Side-chain changes in a nanobody against ClpS

The target is ClpS from Rhizobiaceae, the adapter protein that delivers substrates to the ATP-dependent Clp protease. The site is a mostly helical surface where nonpolar side chains lie among glutamates and a lysine.

Target sequence: MAEDIILKPKTITKPKLERPKLYKVILVNDDYTPREFVIMVLKAVFRMSEETGYRVMLTAHRLGTSVVVVCARDIAETKSKEAMDLAKEAGFPLMFTTEPEE

Starting nanobody: EVKLVESGGGLVQPGGSLRLSCAASGGITVFYVAGWYRQTPGKQRDLVADIRFSGRARYGDSVKGRFTISRDNTKNTVYLQMNSLKPEDTAVYYCARGYSLAKVLGEEDYDYWGQGTQVTVSS

Predicted starting complex, target first:
């Protein structure tokens, strides 16, 4: 059985005034997914215009990755999964990742 | 800028067959969902068939068993094979395509519509 982690209590000074933590959804380039399919996913899942979808796809192609959207964590994870599920249905290895926005 | 063009319509005798094609040009041609609708003058458009990217299809009750929708994702073309045609199948047939993720598709779920192709079933 795993032993419980014991944490030292810390003195709480005052609450931080912070904005909600945001997460980036990142499109990762691959050599197998057709460009038009990538744009189709960006339009269907992320509601991009054709022009924006093209730019995001081209950025990922040129630089290896492209930021798709910055949003709340639960939305970022849900949209990333939805996009990758569409790709799985089509037989492509299209990958989206999420990471905190610094 | 995407244009959908239907082809394959025409005049055919009862009991005959036609194959409609829907091609796209201009802009992005890959679509998640596609459908065929038909309309006679003075009536609302009726669902004939729709199909998802996976190939999963749905049919209107009056065409089940006689019509088959299919898609060729390498050519981004959608087909409607119409067999055992009846005079009641006479209509303008419209191709529609879109990106909706809805479980049940309606007319509002399509982003692009073709101009239509006439199918006339008559002796």
């Amino acid at each position: 059985m795993a032993e419980d982690i014991i944490l030292k209590p810390k003195t709480i000074t005052k609450p931080k005034l912070e904005r909600p933590k945001l997460y980036k959804v990142i499109l990762v380039n691959d050599d197998y997914t057709p460009r038009e399919f990538v744009i189709m996913v960006l339009k269907a899942v992320f509601r991009m215009s054709e022009e924006t979808g093209y730019r995001v796809m081209l950025t990922a192609h040129r630089l290896g990755t492209s930021v798709v959207v910055v949003c709340a964590r639960d939305i970022a994870e849900t949209k990333s999964k939805e996009a990758m599920d569409l790709a799985k249905e089509a037989g492509f290895p299209l990958m989206f990742t999420t990471e905190p926005e610094e | 800028e995407v244009k959908l063009v239907e082809s394959g319509g025409g005049l055919v005798q009862p009991g005959g067959s036609l194959r409609l094609s829907c091609a796209a040009s201009g802009g992005i041609t890959v679509f998640y969902v596609a459908g065929w609708y038909r309309q006679t003058p003075g009536k609302q458009r009726d669902l004939v068939a729709d199909i998802r990217f996976s190939g999963r299809a749905r049919y209107g009750d009056s065409v089940k068993g006689r019509f088959t929708i299919s898609r060729d994702n390498t050519k981004n073309t959608v087909y409607l094979q119409m067999n055992s045609l009846k005079p009641e199948d006479t209509a303008v047939y419209y191709c529609a395509r879109g990106y909706s993720l809805a479980k049940v598709l309606g007319e509002e779920d399509y982003d692009y519509w073709g101009q239509g192709t006439q199918v006339t079933v008559s002796s």

Every structure and binding outcome here comes from prediction, and none is measured. Numbering runs sequentially along each chain, without an antibody scheme. Each mutant is made from and compared with the reference, the best design so far, which is initially the starting nanobody.

The first mutant carries Tyr99→Thr in CDR3. The tyrosine rests against target Met40, Lys43 and Ala44 and hydrogen-bonds to Lys43. Predicted affinity falls sharply, and the mutant has no reliable placement on ClpS. Threonine is probably too short to cover the surface beneath the ring.

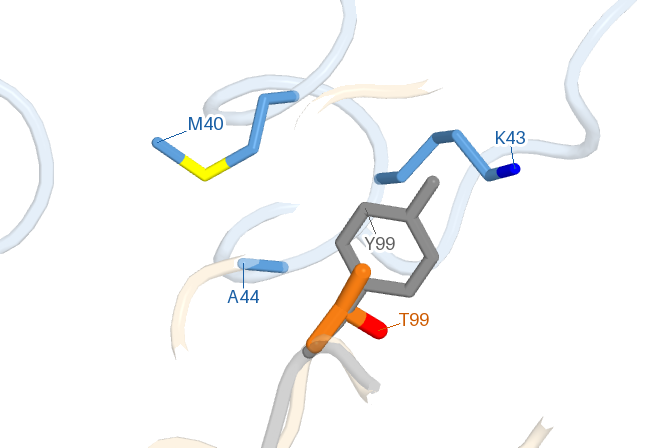
Tyr99→Thr laid onto the reference pose, with the old side chain gray, the new one orange, and target Met40, Lys43 and Ala44 blue. The close-ups each come from a single predicted structure, whose polar contacts are dashed; the discussion ignores those that don't recur across predictions.

Tyr32→Asn in CDR1 comes with Ser54→Arg in CDR2. Tyr32 touches target Met40 and Leu86, while Ser54 touches Glu89. The pair scores below the reference. Arg54 keeps Glu89 and adds packing and a hydrogen bond to the backbone of target Ala90, but Asn32 reaches only Met40, and binder Leu101 also leaves Leu86. Uncovering Leu86 may outweigh the new bond, though the two changes cannot be separated.

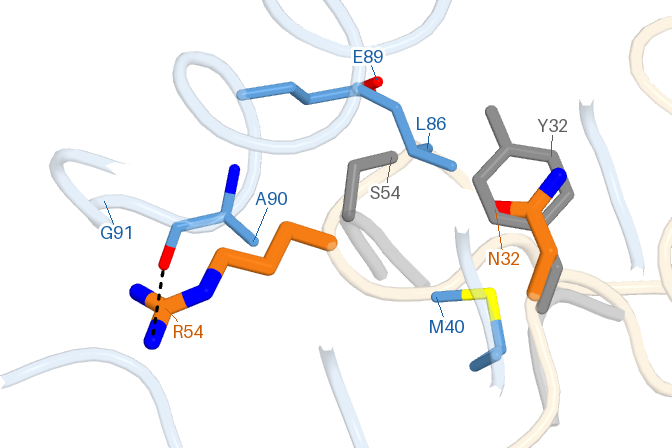
Tyr32→Asn and Ser54→Arg beside target Met40, Leu86, Glu89 and Ala90.

Tyr32→Phe removes just the hydroxyl from the ring lying on target Met40 and Leu86. The modelled interface deteriorates severely, leaving no trustworthy pose. A polar tip may matter here, but the reference shows no hydrogen bond from it to the target, so the contacts do not explain the loss.

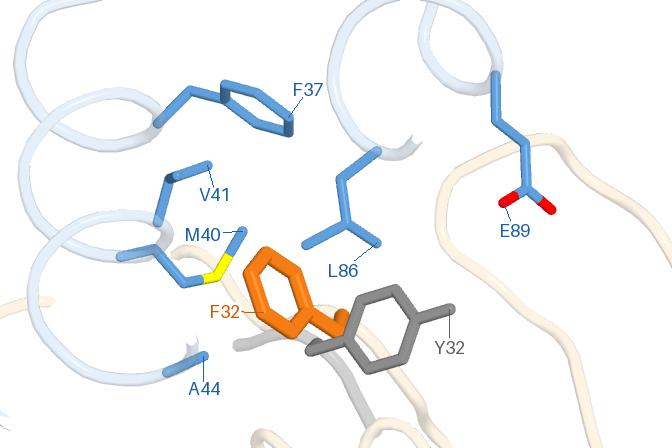
Tyr32→Phe among target residues including Met40, Leu86 and Glu89.

Tyr99→Gln puts a flexible amide in place of the ring that covers target Met40, Lys43 and Ala44. This mutant scores far below the reference and cannot be docked with confidence. Glutamine can form hydrogen bonds, which suggests that this ability alone does not replace a broad, flat side chain.

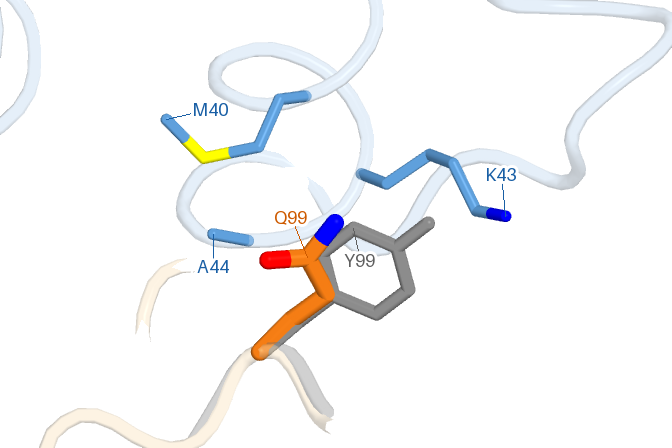
Tyr99→Gln laid onto the reference pose by target Met40, Lys43 and Ala44.

In CDR2, Phe53→Tyr adds a hydroxyl to a ring that sits against target Phe37 and Ala90. Predicted affinity rises, and this mutant becomes the reference. Tyr53 keeps the same partners, so its contacts offer no clear cause. The hydroxyl may suit a partly exposed position while the ring preserves the packing.

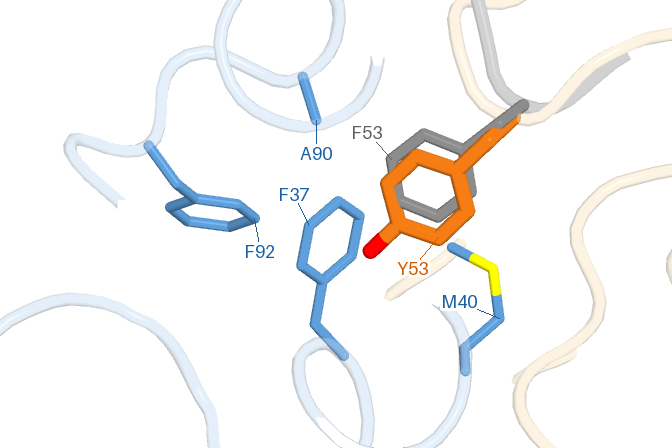
Phe53→Tyr with target Phe37, Met40, Ala90 and Phe92.

Leu101→Thr alters a CDR3 residue nestled against target Ala44, Val45 and Leu86. The mutant underperforms in silico. Thr101 retains only Ala44, so the smaller, more polar side chain probably leaves part of this nonpolar patch unfilled.

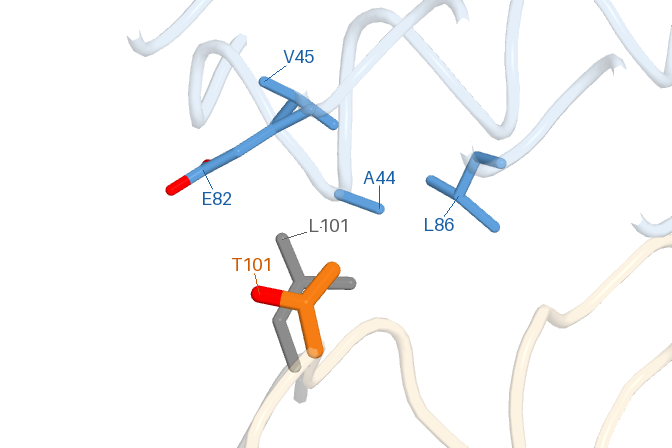
Leu101→Thr near target Ala44, Val45, Glu82 and Leu86.

Ile28→Leu moves a side-chain branch in CDR1. The isoleucine contacts target Glu36, Ile39 and Glu50, with a backbone hydrogen bond to Glu50. The modelled interface improves, and Leu28 joins Tyr53 in the reference. Leucine keeps those interactions and also reaches target Lys43, plausibly because branching farther from the backbone brings it to the lysine's hydrocarbon stem.

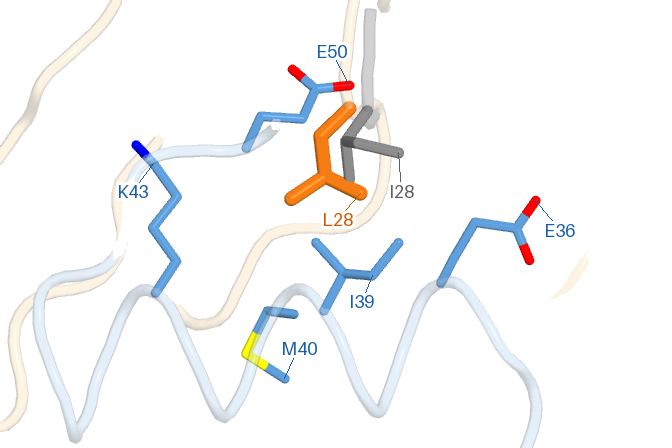
Ile28→Leu with target Glu36, Ile39, Lys43 and Glu50.

Phe31→Val in CDR1 is paired with Ser54→Lys. Phe31 only grazes target Met40, and Ser54 now both touches and hydrogen-bonds to Glu89. Predicted affinity decreases steeply, with no dependable pose. Lysine could in principle pair with the glutamate, but any such benefit fails to carry the pair, and either change could be responsible.

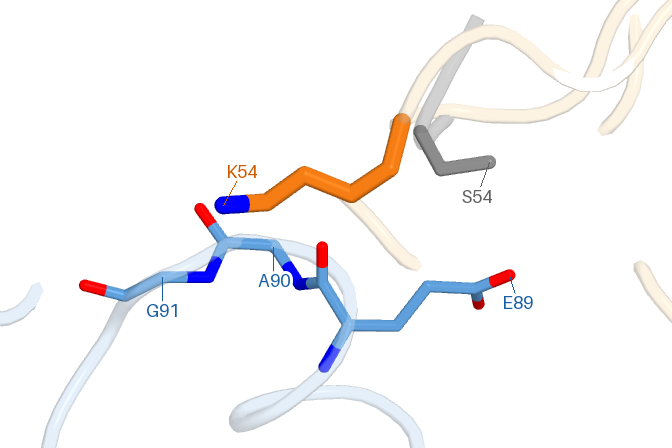
Ser54→Lys laid onto the reference pose near target Glu89, Ala90 and Gly91.

Tyr99→Ile offers a branched hydrocarbon to target Met40, Lys43 and Ala44, which the tyrosine in this reference contacts without a hydrogen bond. The mutant scores far below the reference, and its placement is uncertain. Hydrophobicity alone seems insufficient, pointing to the shape and reach of tyrosine.

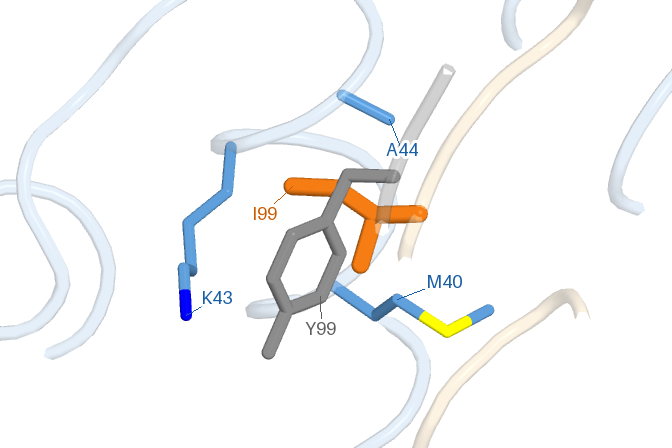
Tyr99→Ile facing target Met40, Lys43 and Ala44.

Phe31→Tyr adds a hydroxyl to the CDR1 ring that brushes target Met40. Predicted affinity falls heavily, and no convincing complex forms in the model. So marginal a contact does not account for this. Phe31 may instead support the loop's shape in surroundings that cannot accommodate a hydroxyl.

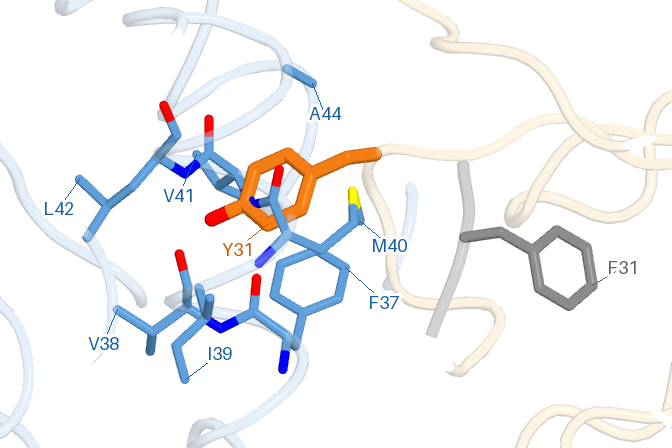
Phe31→Tyr laid onto the reference pose by the target helix bearing Phe37, Met40 and Ala44.

Val30→Trp enlarges a CDR1 residue lying against target Glu36 and Met40. The modelled interface deteriorates greatly, and the new contacts cannot be read reliably. The indole is probably a poor fit for a space that suits compact valine.

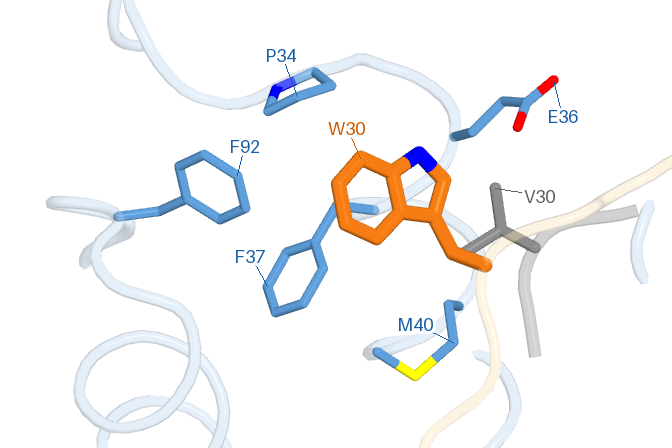
Val30→Trp with target Glu36, Phe37, Met40 and Phe92.

Ser54→Asn and Leu101→His are made together. The serine hydrogen-bonds to target Glu89, and the leucine covers Ala44, Val45 and Leu86. Predicted affinity decreases. Asn54 touches Glu89 without the bond, His101 trades its nonpolar contacts for a hydrogen bond to target Glu82, and binder Arg56 gains a salt bridge to Glu89. The new polar links apparently do not repay the combined losses.

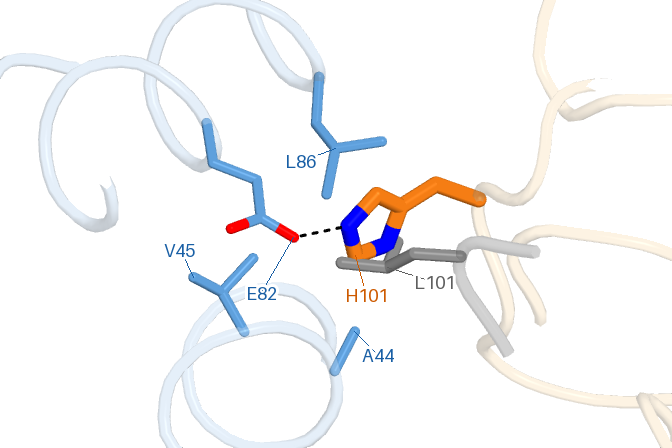
Leu101→His near target Ala44, Val45, Glu82 and Leu86.

Tyr32→Arg places a long, charged side chain where the ring meets target Met40 and Leu86. It scores below the reference. Arg32 still touches both, so the cost may lie in its flexibility or charge. Like asparagine and unlike phenylalanine, it preserves a defined pose, consistent with a preference for a polar end here.

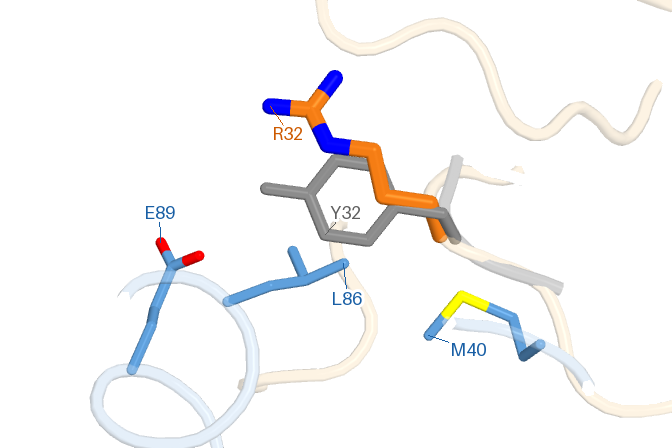
Tyr32→Arg beside target Met40, Leu86 and Glu89.

Leu28→Phe is combined with Leu101→Thr. Leu28 contacts target Glu36, Ile39, Lys43 and Glu50, while Leu101 contacts Ala44, Val45 and Leu86. Predicted affinity increases greatly, and both changes enter the reference. Phe28 extends the packing to target Met40, although the backbone bond to Glu50 is gone. Thr101 touches Ala44 and Glu82 and hydrogen-bonds to the latter, and binder Arg56 forms a salt bridge with target Glu89. Since Thr101 alone underperforms in an earlier background, the broader ring is a plausible contributor, but Phe28 is not tested alone and the changes may cooperate.

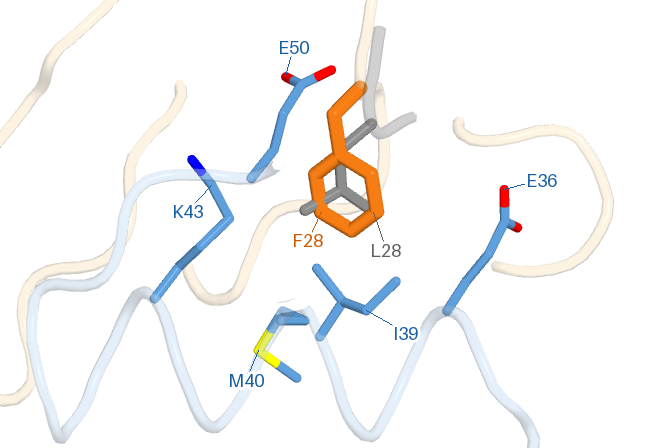
Leu28→Phe with target Glu36, Ile39, Met40, Lys43 and Glu50.

Val30→Leu accompanies Thr101→Pro. The valine rests on target Glu36 and Met40, and the threonine touches Ala44 and bonds to Glu82. The mutant underperforms by a wide margin in silico. Leu30 keeps the valine's partners, while Pro101 lies against Glu82 and Leu86 without the hydrogen bond. Elsewhere, binder Tyr32 gains a hydrogen bond to target Glu89, and Tyr53 reaches target Phe92. Proline may distort CDR3 or leucine may crowd CDR1, and the added contacts do not compensate.

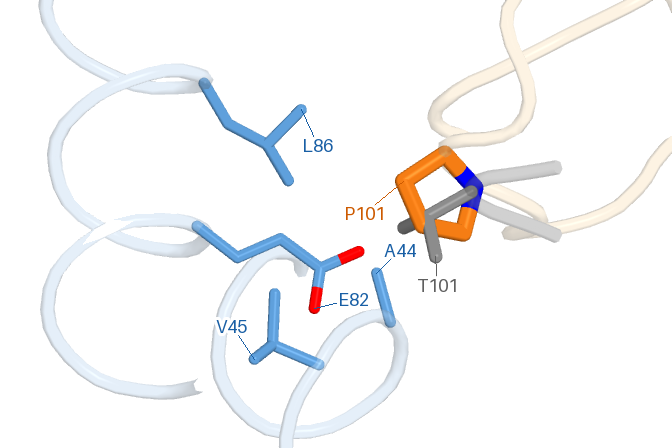
Thr101→Pro near target Ala44, Val45, Glu82 and Leu86.

Tyr99→Asp brings a negative charge to the position over target Met40, Lys43 and Ala44. Predicted affinity falls markedly. Asp99 forms a salt bridge with Lys43 and keeps Ala44, but loses Met40. A charge pair seems a poor substitute for the ring's packing, in line with the other replacements here.

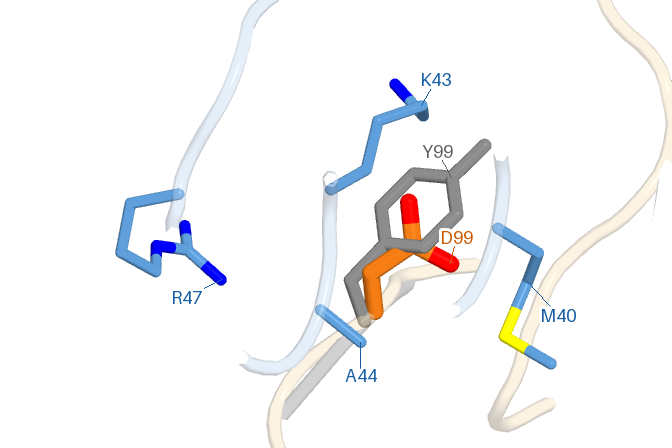
Tyr99→Asp with target Met40, Lys43, Ala44 and Arg47.

Tyr32→Phe and Ser54→Phe alter the residue on target Met40 and Leu86 and the one hydrogen-bonded to Glu89, respectively. The pair scores far below the reference and yields no credible pose. Phe32 alone has a similar effect in the starting design, so little can be concluded about Phe54.

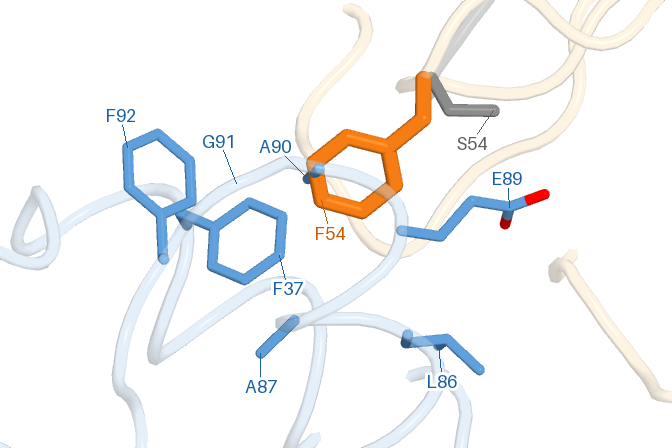
Ser54→Phe laid onto the reference pose near target Leu86, Glu89, Ala90 and Phe92.

Val30→Tyr sets an aromatic ring where valine meets target Glu36 and Met40. The modelled interface deteriorates. Tyr30 keeps Glu36 but loses Met40, suggesting that the larger side chain cannot settle into the same space.

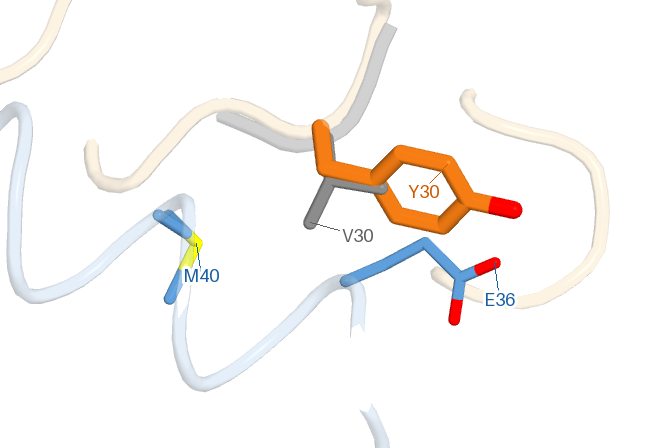
Val30→Tyr beside target Glu36 and Met40.

The best design carries Ile28→Phe, Phe53→Tyr and Leu101→Thr relative to the start. It scores far above the starting nanobody, and its interface is predicted with confidence.

Final nanobody: EVKLVESGGGLVQPGGSLRLSCAASGGFTVFYVAGWYRQTPGKQRDLVADIRYSGRARYGDSVKGRFTISRDNTKNTVYLQMNSLKPEDTAVYYCARGYSTAKVLGEEDYDYWGQGTQVTVSS

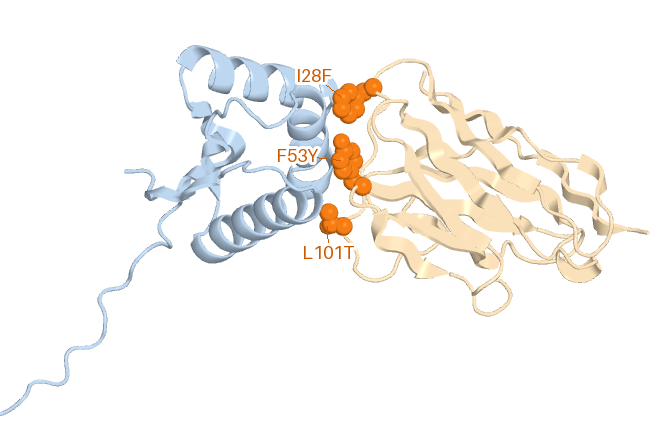
The final complex, with ClpS pale blue, the nanobody pale orange and the side chains that differ from the start as orange spheres.

The predictions favor a binder that surrounds target Met40 with well-fitted, mostly aromatic side chains from all three loops. Phe28 spreads across target Glu36, Ile39, Met40, Lys43 and Glu50, with compact Val30 nearby. Tyr32 spans Met40 and Leu86, Tyr53 covers Phe37, Met40 and Ala90, and Tyr99 lies over Met40, Lys43 and Ala44. Tyrosine is preferred to phenylalanine at binder positions 32 and 53, whereas position 31 prefers phenylalanine despite hardly meeting the target.

Along the acidic side of the site, the favored design uses polar partners: binder Ser54 and Arg56 engage target Glu89, and Thr101 bonds to Glu82. That threonine is favored only in company with Phe28, and leucine scores above it in the direct comparison.

The predictions argue against replacing Tyr99 with a smaller nonaromatic residue, placing a large ring at position 30, altering Phe31 or removing the Tyr32 hydroxyl. Histidine or proline at 101 and larger residues at 54 also fare poorly, though only paired changes test them. In these models, a new hydrogen bond or salt bridge seldom makes up for lost packing around target Met40 and Leu86.